Side-chain edits in a nanobody directed at a bacterial L7Ae-family protein

The starting design was a 122-residue nanobody modelled against a bacterial ribosomal protein L7Ae/L30e/S12e/Gadd45 domain-containing protein, lying across one of its strands and the neighbouring helices. All structures and binding outcomes described here were computed, and none was measured.

Target sequence: MDDIIRLAYKAGKLSIGRTQVMKSINRSKLIIMTYDFSSKEKFVKMFKKLGKSFLIIKKSKFQLGEVLNRDEVGIISINDENFFKLLKRRLEDDMVGCWAGSELSWDSKQ

Starting nanobody: QVQLQESGGGSVQAGGSLTLSCAASGYTLIPSGSGWFRQAPGKENEGVAAIDTYDGTITYADSVKGRFTISRDNAKDTVYLRMNSLKPEDTAIYYCASVTSVYGLGLRRTYWGQGTQVTVSS

Computed backbone of the complex, before any changes:
Amino acid sequence: MDDIIRLAYKAGKLSIGRTQVMKSINRSKLIIMTYDFSSKEKFVKMFKKLGKSFLIIKKSKFQLGEVLNRDEVGIISINDENFFKLLKRRLEDDMVGCWAGSELSWDSKQ
Amino acid sequence: QVQLQESGGGSVQAGGSLTLSCAASGYTLIPSGSGWFRQAPGKENEGVAAIDTYDGTITYADSVKGRFTISRDNAKDTVYLRMNSLKPEDTAIYYCASVTSVYGLGLRRTYWGQGTQVTVSS
């Protein structure tokens, strides 16, 4: 997934940081936050309200910054349908063949 | 690759307490939800407690409200279930569950632990 993120960045299809992400929110296809992104819960609630797709990666702000050859990065947005589809397919491949079972109502809704 | 390992089960007398732990490894995404289910002999799986790890929302089954407390340590990838005032009807195999999802895309996978026995004697 880091390879797809880096390619989207080089192609000018990635918003980096909260200001850019919010300015580009109407074009956003997928929002990615680090586990240590400050105000993460506030942004999760806002993105749910706006009907935006998002996930939280097991990377720190330092680690995501390293992927992009930048200082700390806590939040990014993929703004391109093609890069989004590539990333979505990578995530689907990682999720195939799982157990299915009864659940409490604790899932995030789509 | 994701693995969940429960611990802390055992036998106690009614009115006693136990704390269950569920350690997770192999995640690339932070789970959107984690929780505990239980299955007593001859019964269906029952949801016990769940936590939305993204926004902190907690849900309990009515049968355990006020007695059980769920919590999560994101840094350790560990979910806890503190069980107080245990009753014989709490006797079951307790399973930890974790949900990896991408919100808004319908992508979801549930991972299950192997289970840990809790036995409450009268």
């Amino acid at each position: 997934m880091d390879d797809i993120i880096r390619l989207a960045y080089k192609a000018g299809k990635l918003s980096i940081g909260r200001t850019q992400v919010m300015k580009s929110i109407n074009r956003s296809k997928l929002i990615i936050m680090t586990y240590d992104f400050s105000s993460k819960e506030k942004f999760v609630k806002m993105f749910k309200k706006l009907g935006k797709s998002f996930l939280i990666i097991k990377k720190s702000k330092f680690q995501l910054g390293e992927v992009l050859n930048r200082d700390e990065v806590g939040i990014i947005s993929i703004n391109d349908e093609n890069f989004f589809k590539l990333l979505k397919r990578r995530l689907e491949d990682d999720m195939v063949g799982c157990w299915a079972g009864s659940e409490l109502s604790w899932d995030s809704k789509q | 690759q994701v693995q969940l390992q429960e611990s802390g089960g055992g036998s106690v007398q009614a009115g006693g307490s136990l704390t269950l732990s569920c350690a997770a490894s192999g995640y690339t995404l932070i789970p959107s939800g984690s929780g505990w289910f239980r299955q007593a002999p001859g019964k269906e799986n029952e949801g016990v407690a769940a936590i939305d790890t993204y926004d902190g929302t907690i849900t309990y089954a009515d049968s355990v409200k006020g007695r059980f407390t769920i919590s999560r340590d994101n840094a350790k990838d560990t979910v806890y279930l503190r069980m107080n005032s245990l009753k014989p009807e709490d006797t079951a195999i307790y399973y930890c569950a974790s949900v990896t999802s991408v919100y808004g895309l319908g992508l979801r996978r549930t991972y299950w632990g192997q289970g840990t026995q809790v036995t409450v004697s009268s």

Residues are numbered sequentially along each chain, without an antibody numbering scheme. Binder Ile30 in CDR1 and Tyr103 in CDR3 formed backbone hydrogen bonds with target strand residues Ile56 and Phe54, respectively. CDR2 lay against target Val44 and Lys48, while CDR3 extended to target Phe84, Glu92 and Met95. Each step was compared with the baseline, the best design up to that point.

1. Relative to the baseline, p.Ala97Thr gave a binder predicted to be equivalent. Neither side chain at the base of CDR3 made lasting contact with the target, although binder Val102 gained packing against target Met95. The edit was not kept.

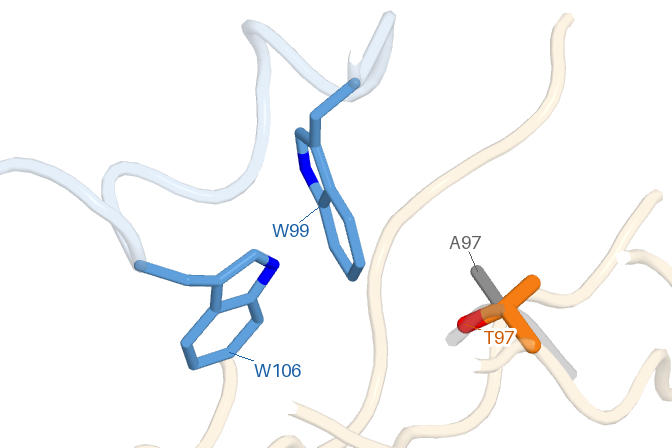
The site of p.Ala97Thr with target Trp99 and Trp106, with the old side chain gray, the new one orange and target residues blue, as in all close-ups. The close-ups each come from a single predicted structure, whose polar contacts are dashed; the text follows the consensus of the predictions, so the two can differ.

2. The p.Ser32Thr + p.Val102Asn variant was predicted to bind far worse, and no reliable pose emerged. Binder Ser32 in CDR1 had made no stable contact, whereas Val102 in CDR3 had rested on target Leu55. A polar amide may suit that greasy surface poorly, but the edits were not separated.

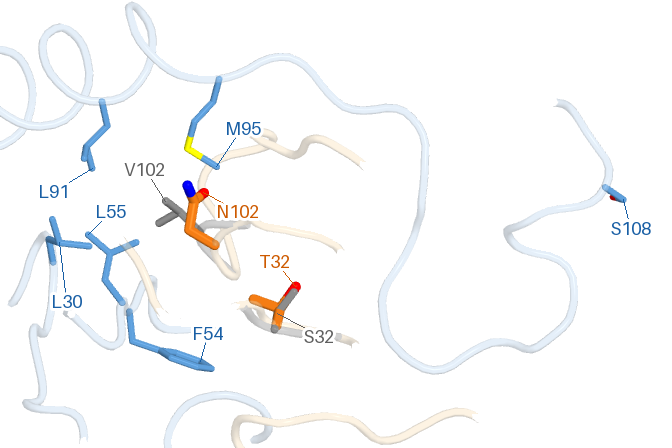
The p.Ser32Thr + p.Val102Asn sites with target Leu55, Leu91 and Met95.

3. The CDR2 edit p.Asp55Ser appeared neutral for predicted binding and was not retained. Aspartate had touched target Lys45 and formed a salt bridge with Lys48; serine did neither, and binder Tyr54 lost its hydrogen bond to target Ile56. Both polar links therefore seemed dispensable.

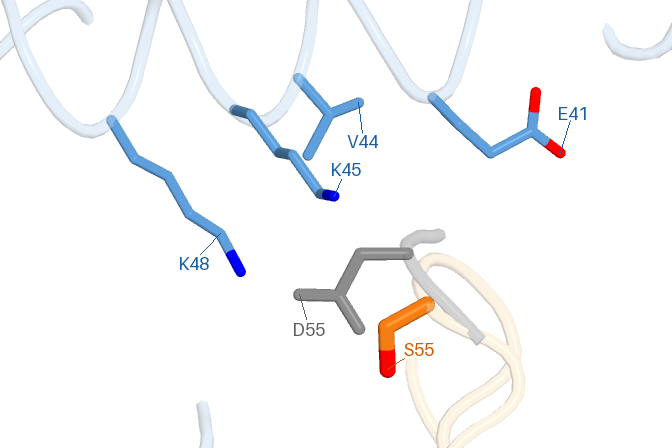
The p.Asp55Ser site with target Lys45 and Lys48.

4. Introducing p.Val102Asp + p.Arg108Lys into CDR3 sharply decreased predicted affinity and left the pose uncertain. Arginine had paired with target Glu103, and lysine preserved its charge. The likelier cause was aspartate replacing the valine on target Leu55, since burying a charge against hydrocarbon is costly.

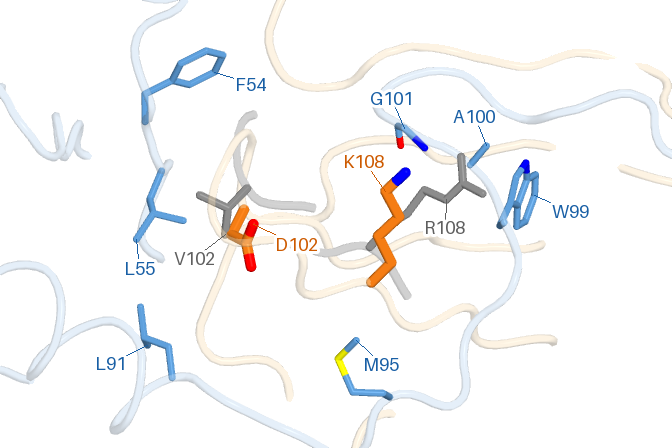
The p.Val102Asp + p.Arg108Lys sites with target Leu55, Met95 and Trp99.

5. Compared with the baseline, the binder carrying p.Leu29Gly + p.Tyr111Phe showed a loss of predicted affinity. Binder Leu29 in CDR1 had packed against target Leu55 and Ile57, whereas glycine only grazed the strand. Phenylalanine in CDR3 lost a faint contact with target Asp94. The pose moved, breaking links to target Lys48, Lys58 and Glu103, plausibly because a hydrophobic anchor was gone.

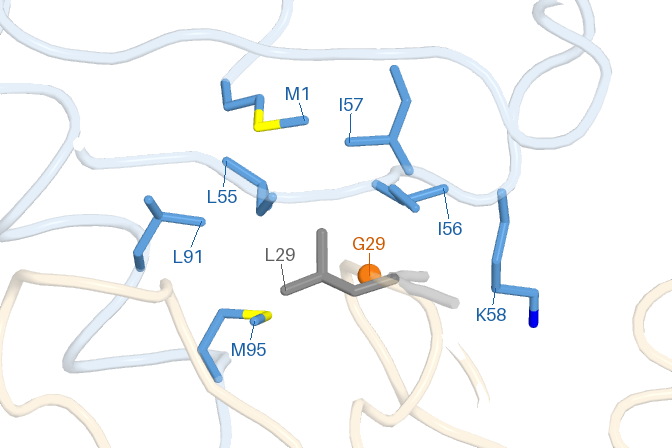
The p.Leu29Gly site with target Leu55, Ile57 and Lys58.

6. Carrying p.Gly104Asn + p.Leu107Lys, the nanobody was expected to be a weaker binder, and could not be placed reliably. In CDR3, Gly104 had brushed target Ser53, and Leu107 had lain against Glu92 and Met95. Either crowding at the glycine or a charge beside the methionine could have been responsible.

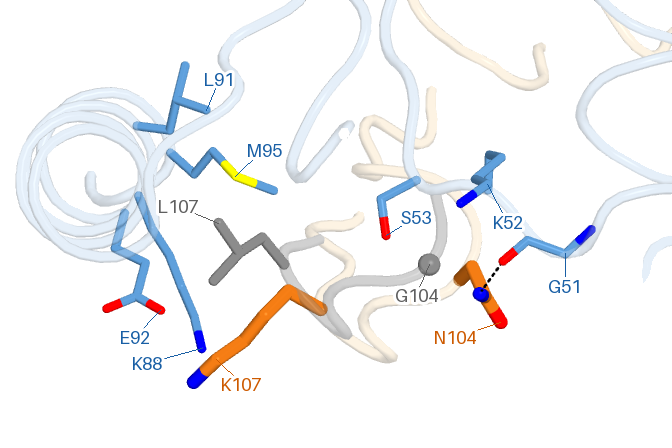
The p.Gly104Asn + p.Leu107Lys sites with target Ser53, Glu92 and Met95.

7. Relative to the baseline, p.Ser34Met + p.Tyr54Trp made a better predicted binder, and both edits were carried forward. Methionine in CDR1, like serine, scarcely reached target Trp106. Tryptophan in CDR2 gave up tyrosine's hydrogen bond to the target Ile56 backbone but still covered Val44, Phe54 and Ile56. Its broader ring may have suited this hydrophobic patch, although it was not tested alone here.

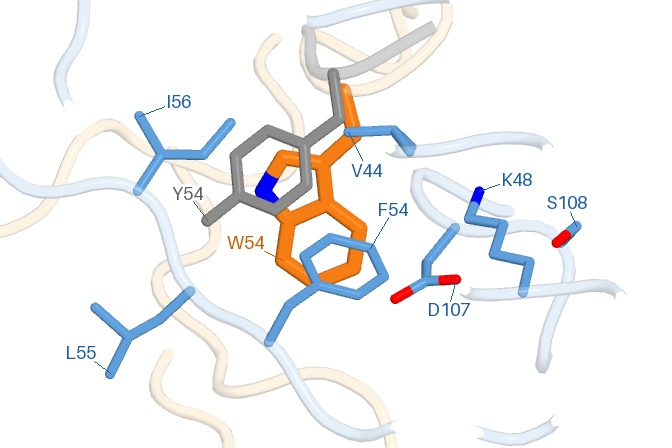
The p.Tyr54Trp site with target Val44, Phe54 and Ile56.

8. The p.Ile30Asn + p.Trp54Phe variant was predicted to bind worse. Asparagine preserved the backbone bond to target Ile56 but lost isoleucine's contact with Tyr35. Phenylalanine met the same three target residues as tryptophan, with a smaller ring. Reduced nonpolar coverage at either site could explain the decline.

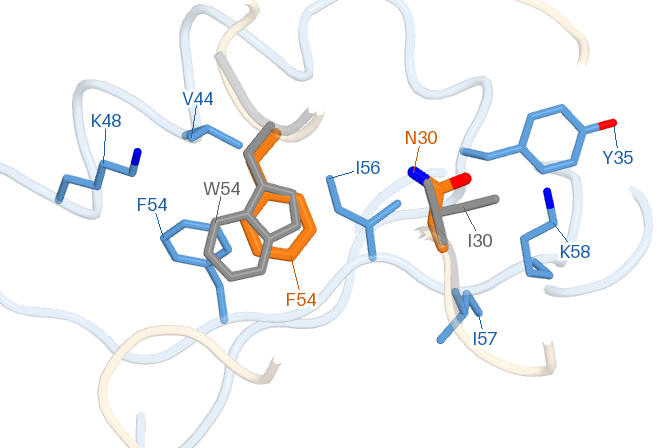
The p.Ile30Asn + p.Trp54Phe sites with target Tyr35, Val44, Phe54 and Ile56.

9. On its own, p.Ile30Tyr seemed to help predicted binding, and it joined the baseline. Tyrosine kept the backbone bond to target Ile56 and the packing against Tyr35 and Ile56, though not against Lys58. An aromatic ring probably complemented target Tyr35 better. The gain came despite the loss of binder Asp55's salt bridge to target Lys48.

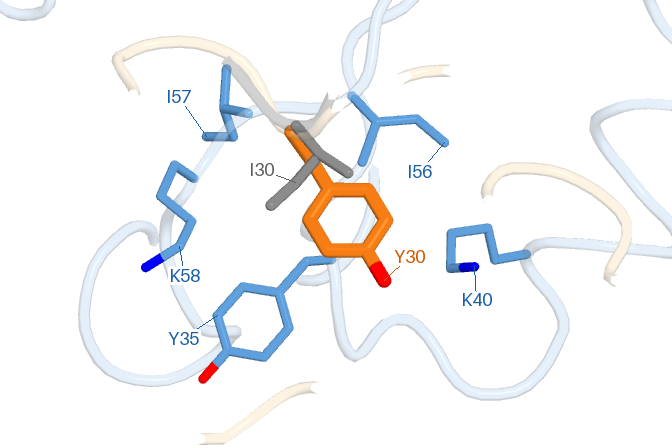
The p.Ile30Tyr site with target Tyr35, Ile56 and Lys58.

10. Introducing p.Thr28Ser + p.Leu29Arg into CDR1 decreased predicted affinity. Arginine abandoned leucine's packing on target Leu55 and Ile57, formed a salt bridge with Asp94, and took over the backbone bond to Lys58 from binder position 28. In the displaced pose, binder Tyr30 lost target Tyr35 and its backbone bond to Ile56. The new ion pair apparently did not compensate.

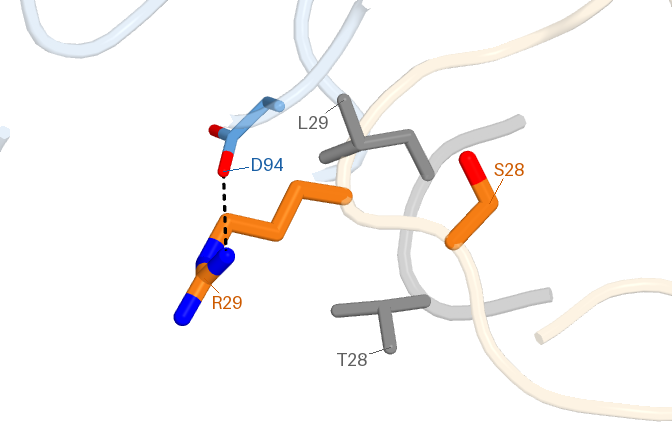
The p.Thr28Ser + p.Leu29Arg sites with target Asp94, the old binder laid onto the new pose.

11. Against the baseline, the binder carrying p.Tyr30Val + p.Thr53Tyr showed a fall in computed affinity. Valine retained tyrosine's partners, target Tyr35 and Ile56, but offered them less surface. In CDR2, threonine had skimmed target Lys40, and the incoming tyrosine found no lasting partner. Losing the ring at position 30 was the more plausible cause.

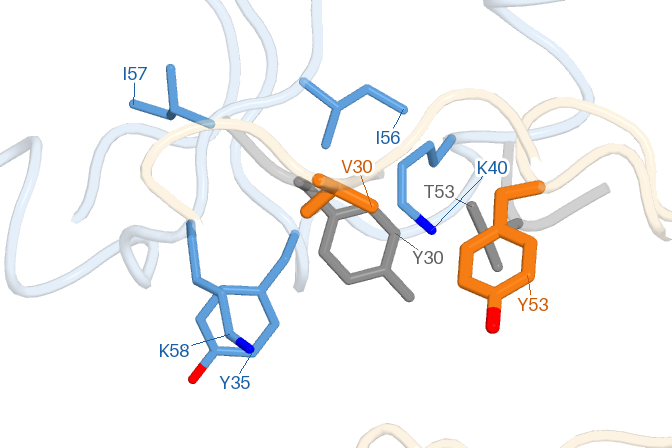
The p.Tyr30Val + p.Thr53Tyr sites with target Tyr35, Lys40 and Ile56.

12. With p.Trp54Asp, the nanobody was probably a weaker binder, according to the prediction. The new residue touched target Val44 and made a backbone hydrogen bond with Lys40, but no longer covered Phe54 or Ile56. This single edit suggested that the patch favored a large nonpolar surface over a small charged group.

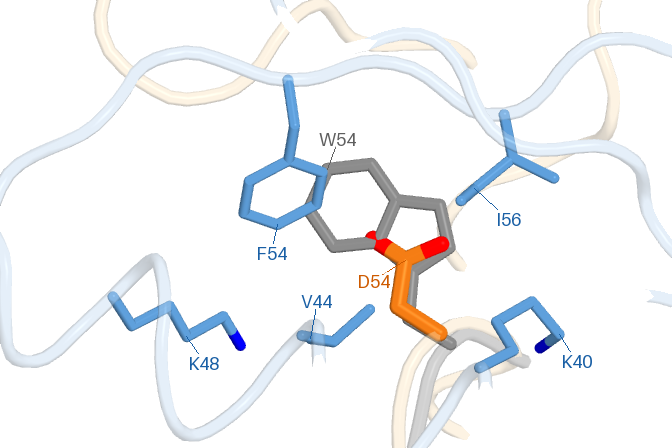
The p.Trp54Asp site with target Lys40, Val44, Phe54 and Ile56.

13. Relative to the baseline, p.Tyr103Ser + p.Leu105Ile made a much poorer predicted binder. In CDR3, serine stayed bonded to the target Phe54 backbone but lost tyrosine's packing on Lys48. Isoleucine kept leucine's contacts with target Ser53 and Phe84 and added Lys88. The missing ring was thus the likelier cause, although altered branching at position 105 could have contributed.

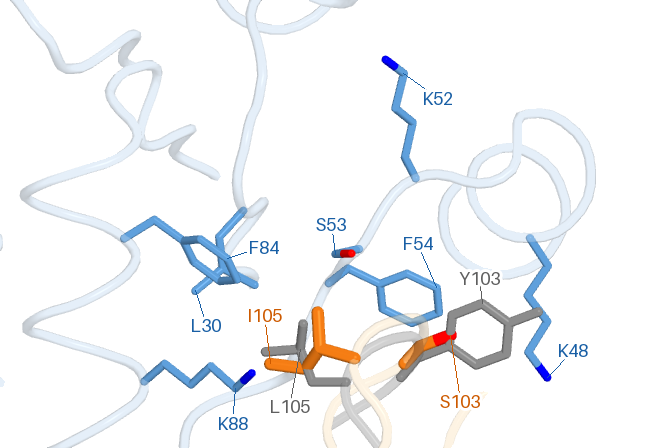
The p.Tyr103Ser + p.Leu105Ile sites with target Lys48, Phe54 and Phe84.

14. The p.Tyr27Trp + p.Arg108Gly variant was predicted to bind about as well, and was not kept. Either ring at CDR1 position 27 lay against target Lys58. Binder Arg108 by now made only glancing contacts, including target Met95 and Cys98, as did glycine. Although the pose changed, the arginine seemed inessential.

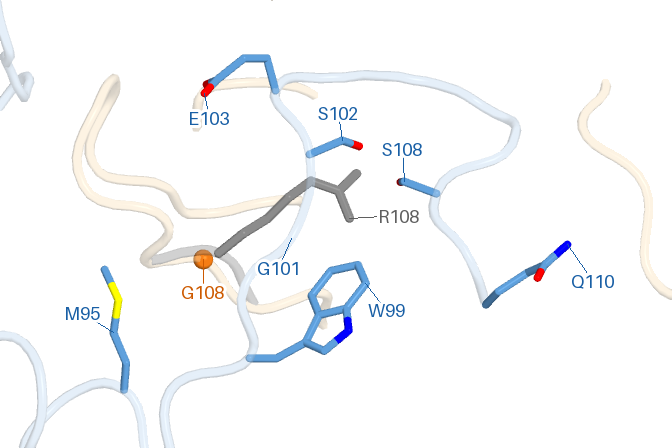
The p.Arg108Gly site with target Met95, Trp99 and Glu103.

15. The pair p.Tyr30Ala + p.Thr59Ala seemed to hurt predicted binding. Alanine at position 30 kept the backbone bond to target Ile56 and touched Lys58, but no longer reached Tyr35. Position 59 in CDR2 had no lasting contact before or after, which again pointed to the lost ring.

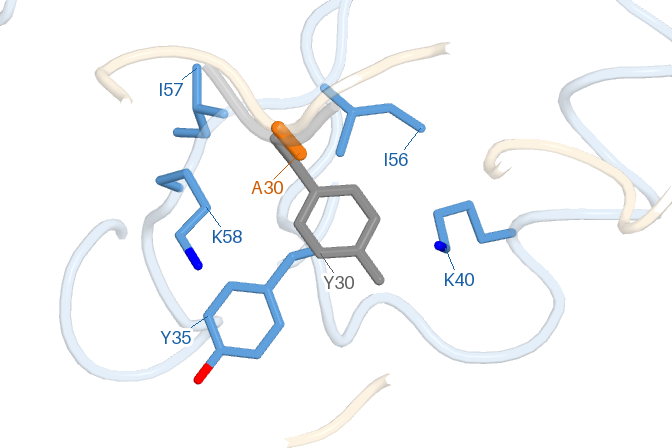
The p.Tyr30Ala site with target Tyr35, Ile56 and Lys58.

16. Introducing p.Leu29Val + p.Tyr103Phe lowered predicted affinity. The shorter valine held target Leu55 but lost Ile57. Phenylalanine reproduced tyrosine's contacts with target Lys48 and Phe54, including the backbone bond. Either reduced bulk at position 29 or the missing hydroxyl at 103 may have mattered.

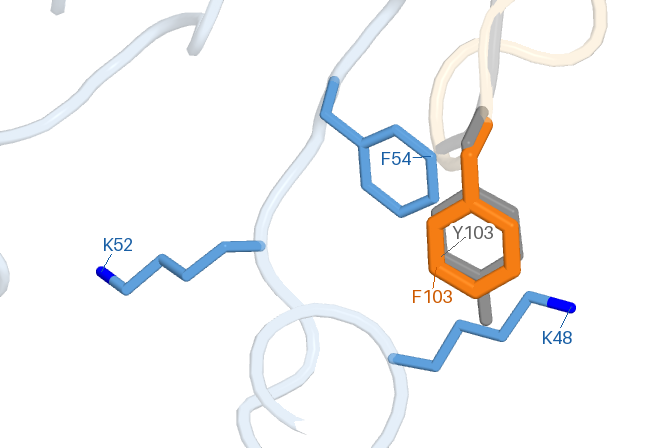
The p.Tyr103Phe site with target Lys48, Lys52 and Phe54.

17. Compared with the baseline, the binder carrying p.Leu29Arg + p.Val102Ile showed a large loss of predicted affinity. Arginine again left target Leu55 and Ile57 for Asp94, also touching Met95, and binder Thr28 lost its backbone bond to target Lys58. Isoleucine extended valine's packing from target Leu55 to Leu91 and Met95. The arginine, shared with step 10, was the stronger suspect.

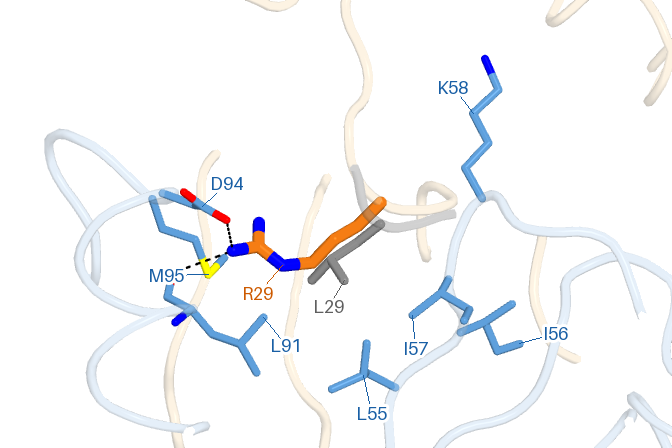
The p.Leu29Arg site with target Leu55, Ile57 and Asp94.

18. Carrying p.Tyr30Ile + p.Trp54Tyr, the nanobody was expected to be a far weaker binder. Both starting residues recovered their original contacts, including Tyr54's hydrogen bond to target Ile56, so the list of partners alone did not explain the drop. Binder Met34 remained, which suggested that the larger rings mattered more than the methionine.

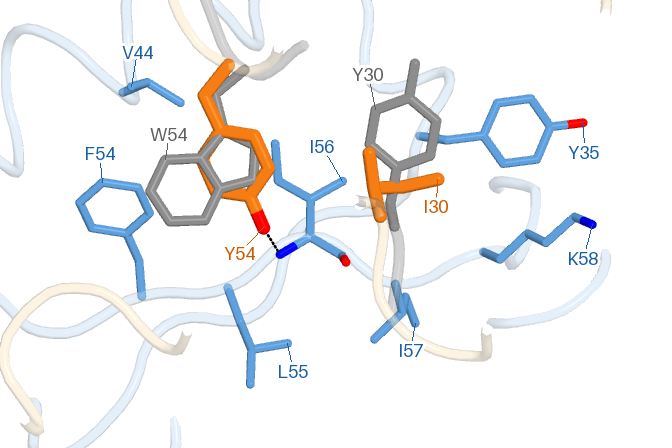
The p.Tyr30Ile + p.Trp54Tyr sites with target Tyr35, Val44, Phe54 and Ile56.

19. Relative to the baseline, p.Leu29Ile + p.Val99Thr made a better predicted binder, and both edits were kept. Isoleucine held target Leu55 but lost Ile57, as valine had, so that contact was apparently not essential. Threonine in CDR3 packed against target Trp106, where Val99 had had no stable partner. Binder Tyr30 and Trp54 also gained target Lys58 and Lys48, respectively. Neither edit could be credited alone.

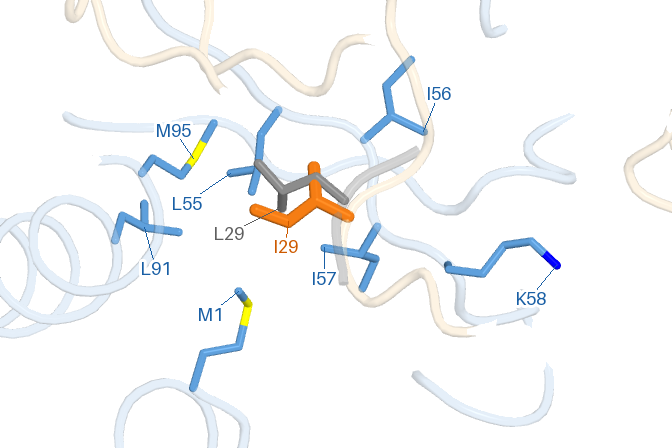
The p.Leu29Ile site with target Leu55, Ile57 and Met95.

The best design overall carried p.Leu29Ile + p.Tyr54Trp + p.Ile30Tyr + p.Ser34Met + p.Val99Thr. It was predicted to bind far better than the starting nanobody, with a confidently modelled interface.

Final nanobody: QVQLQESGGGSVQAGGSLTLSCAASGYTIYPSGMGWFRQAPGKENEGVAAIDTWDGTITYADSVKGRFTISRDNAKDTVYLRMNSLKPEDTAIYYCASTTSVYGLGLRRTYWGQGTQVTVSS

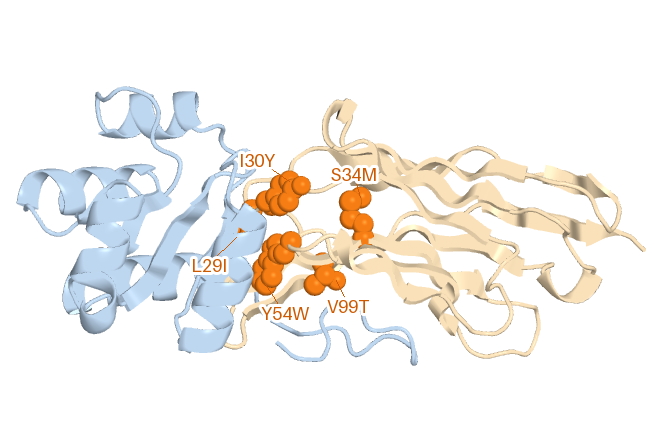
The final complex, with the target pale blue, the binder pale orange and side chains differing from the start as orange spheres.

The predictions favored backbone pairing with the target from Phe54 to Lys58, surrounded by nonpolar side chains. Large aromatics were preferred at three binder positions: tyrosine at 30 against target Tyr35, tryptophan at 54 over target Val44, Phe54 and Ile56, and tyrosine at 103 against target Lys48 and Phe54. Target Leu55 was best served by isoleucine or leucine at binder position 29 and a nonpolar residue such as valine at 102. Binder Leu105 and Leu107 covered target Phe84 and Met95, and Thr99 met target Trp106, although their individual contributions were not isolated.

The predictions disfavored variants that shrank these aromatics, put glycine or arginine at position 29, or placed polar or charged groups at 102 or 107, though most such edits came in pairs. Salt bridges to target Lys48 or Asp94 did not make up for lost hydrophobic packing.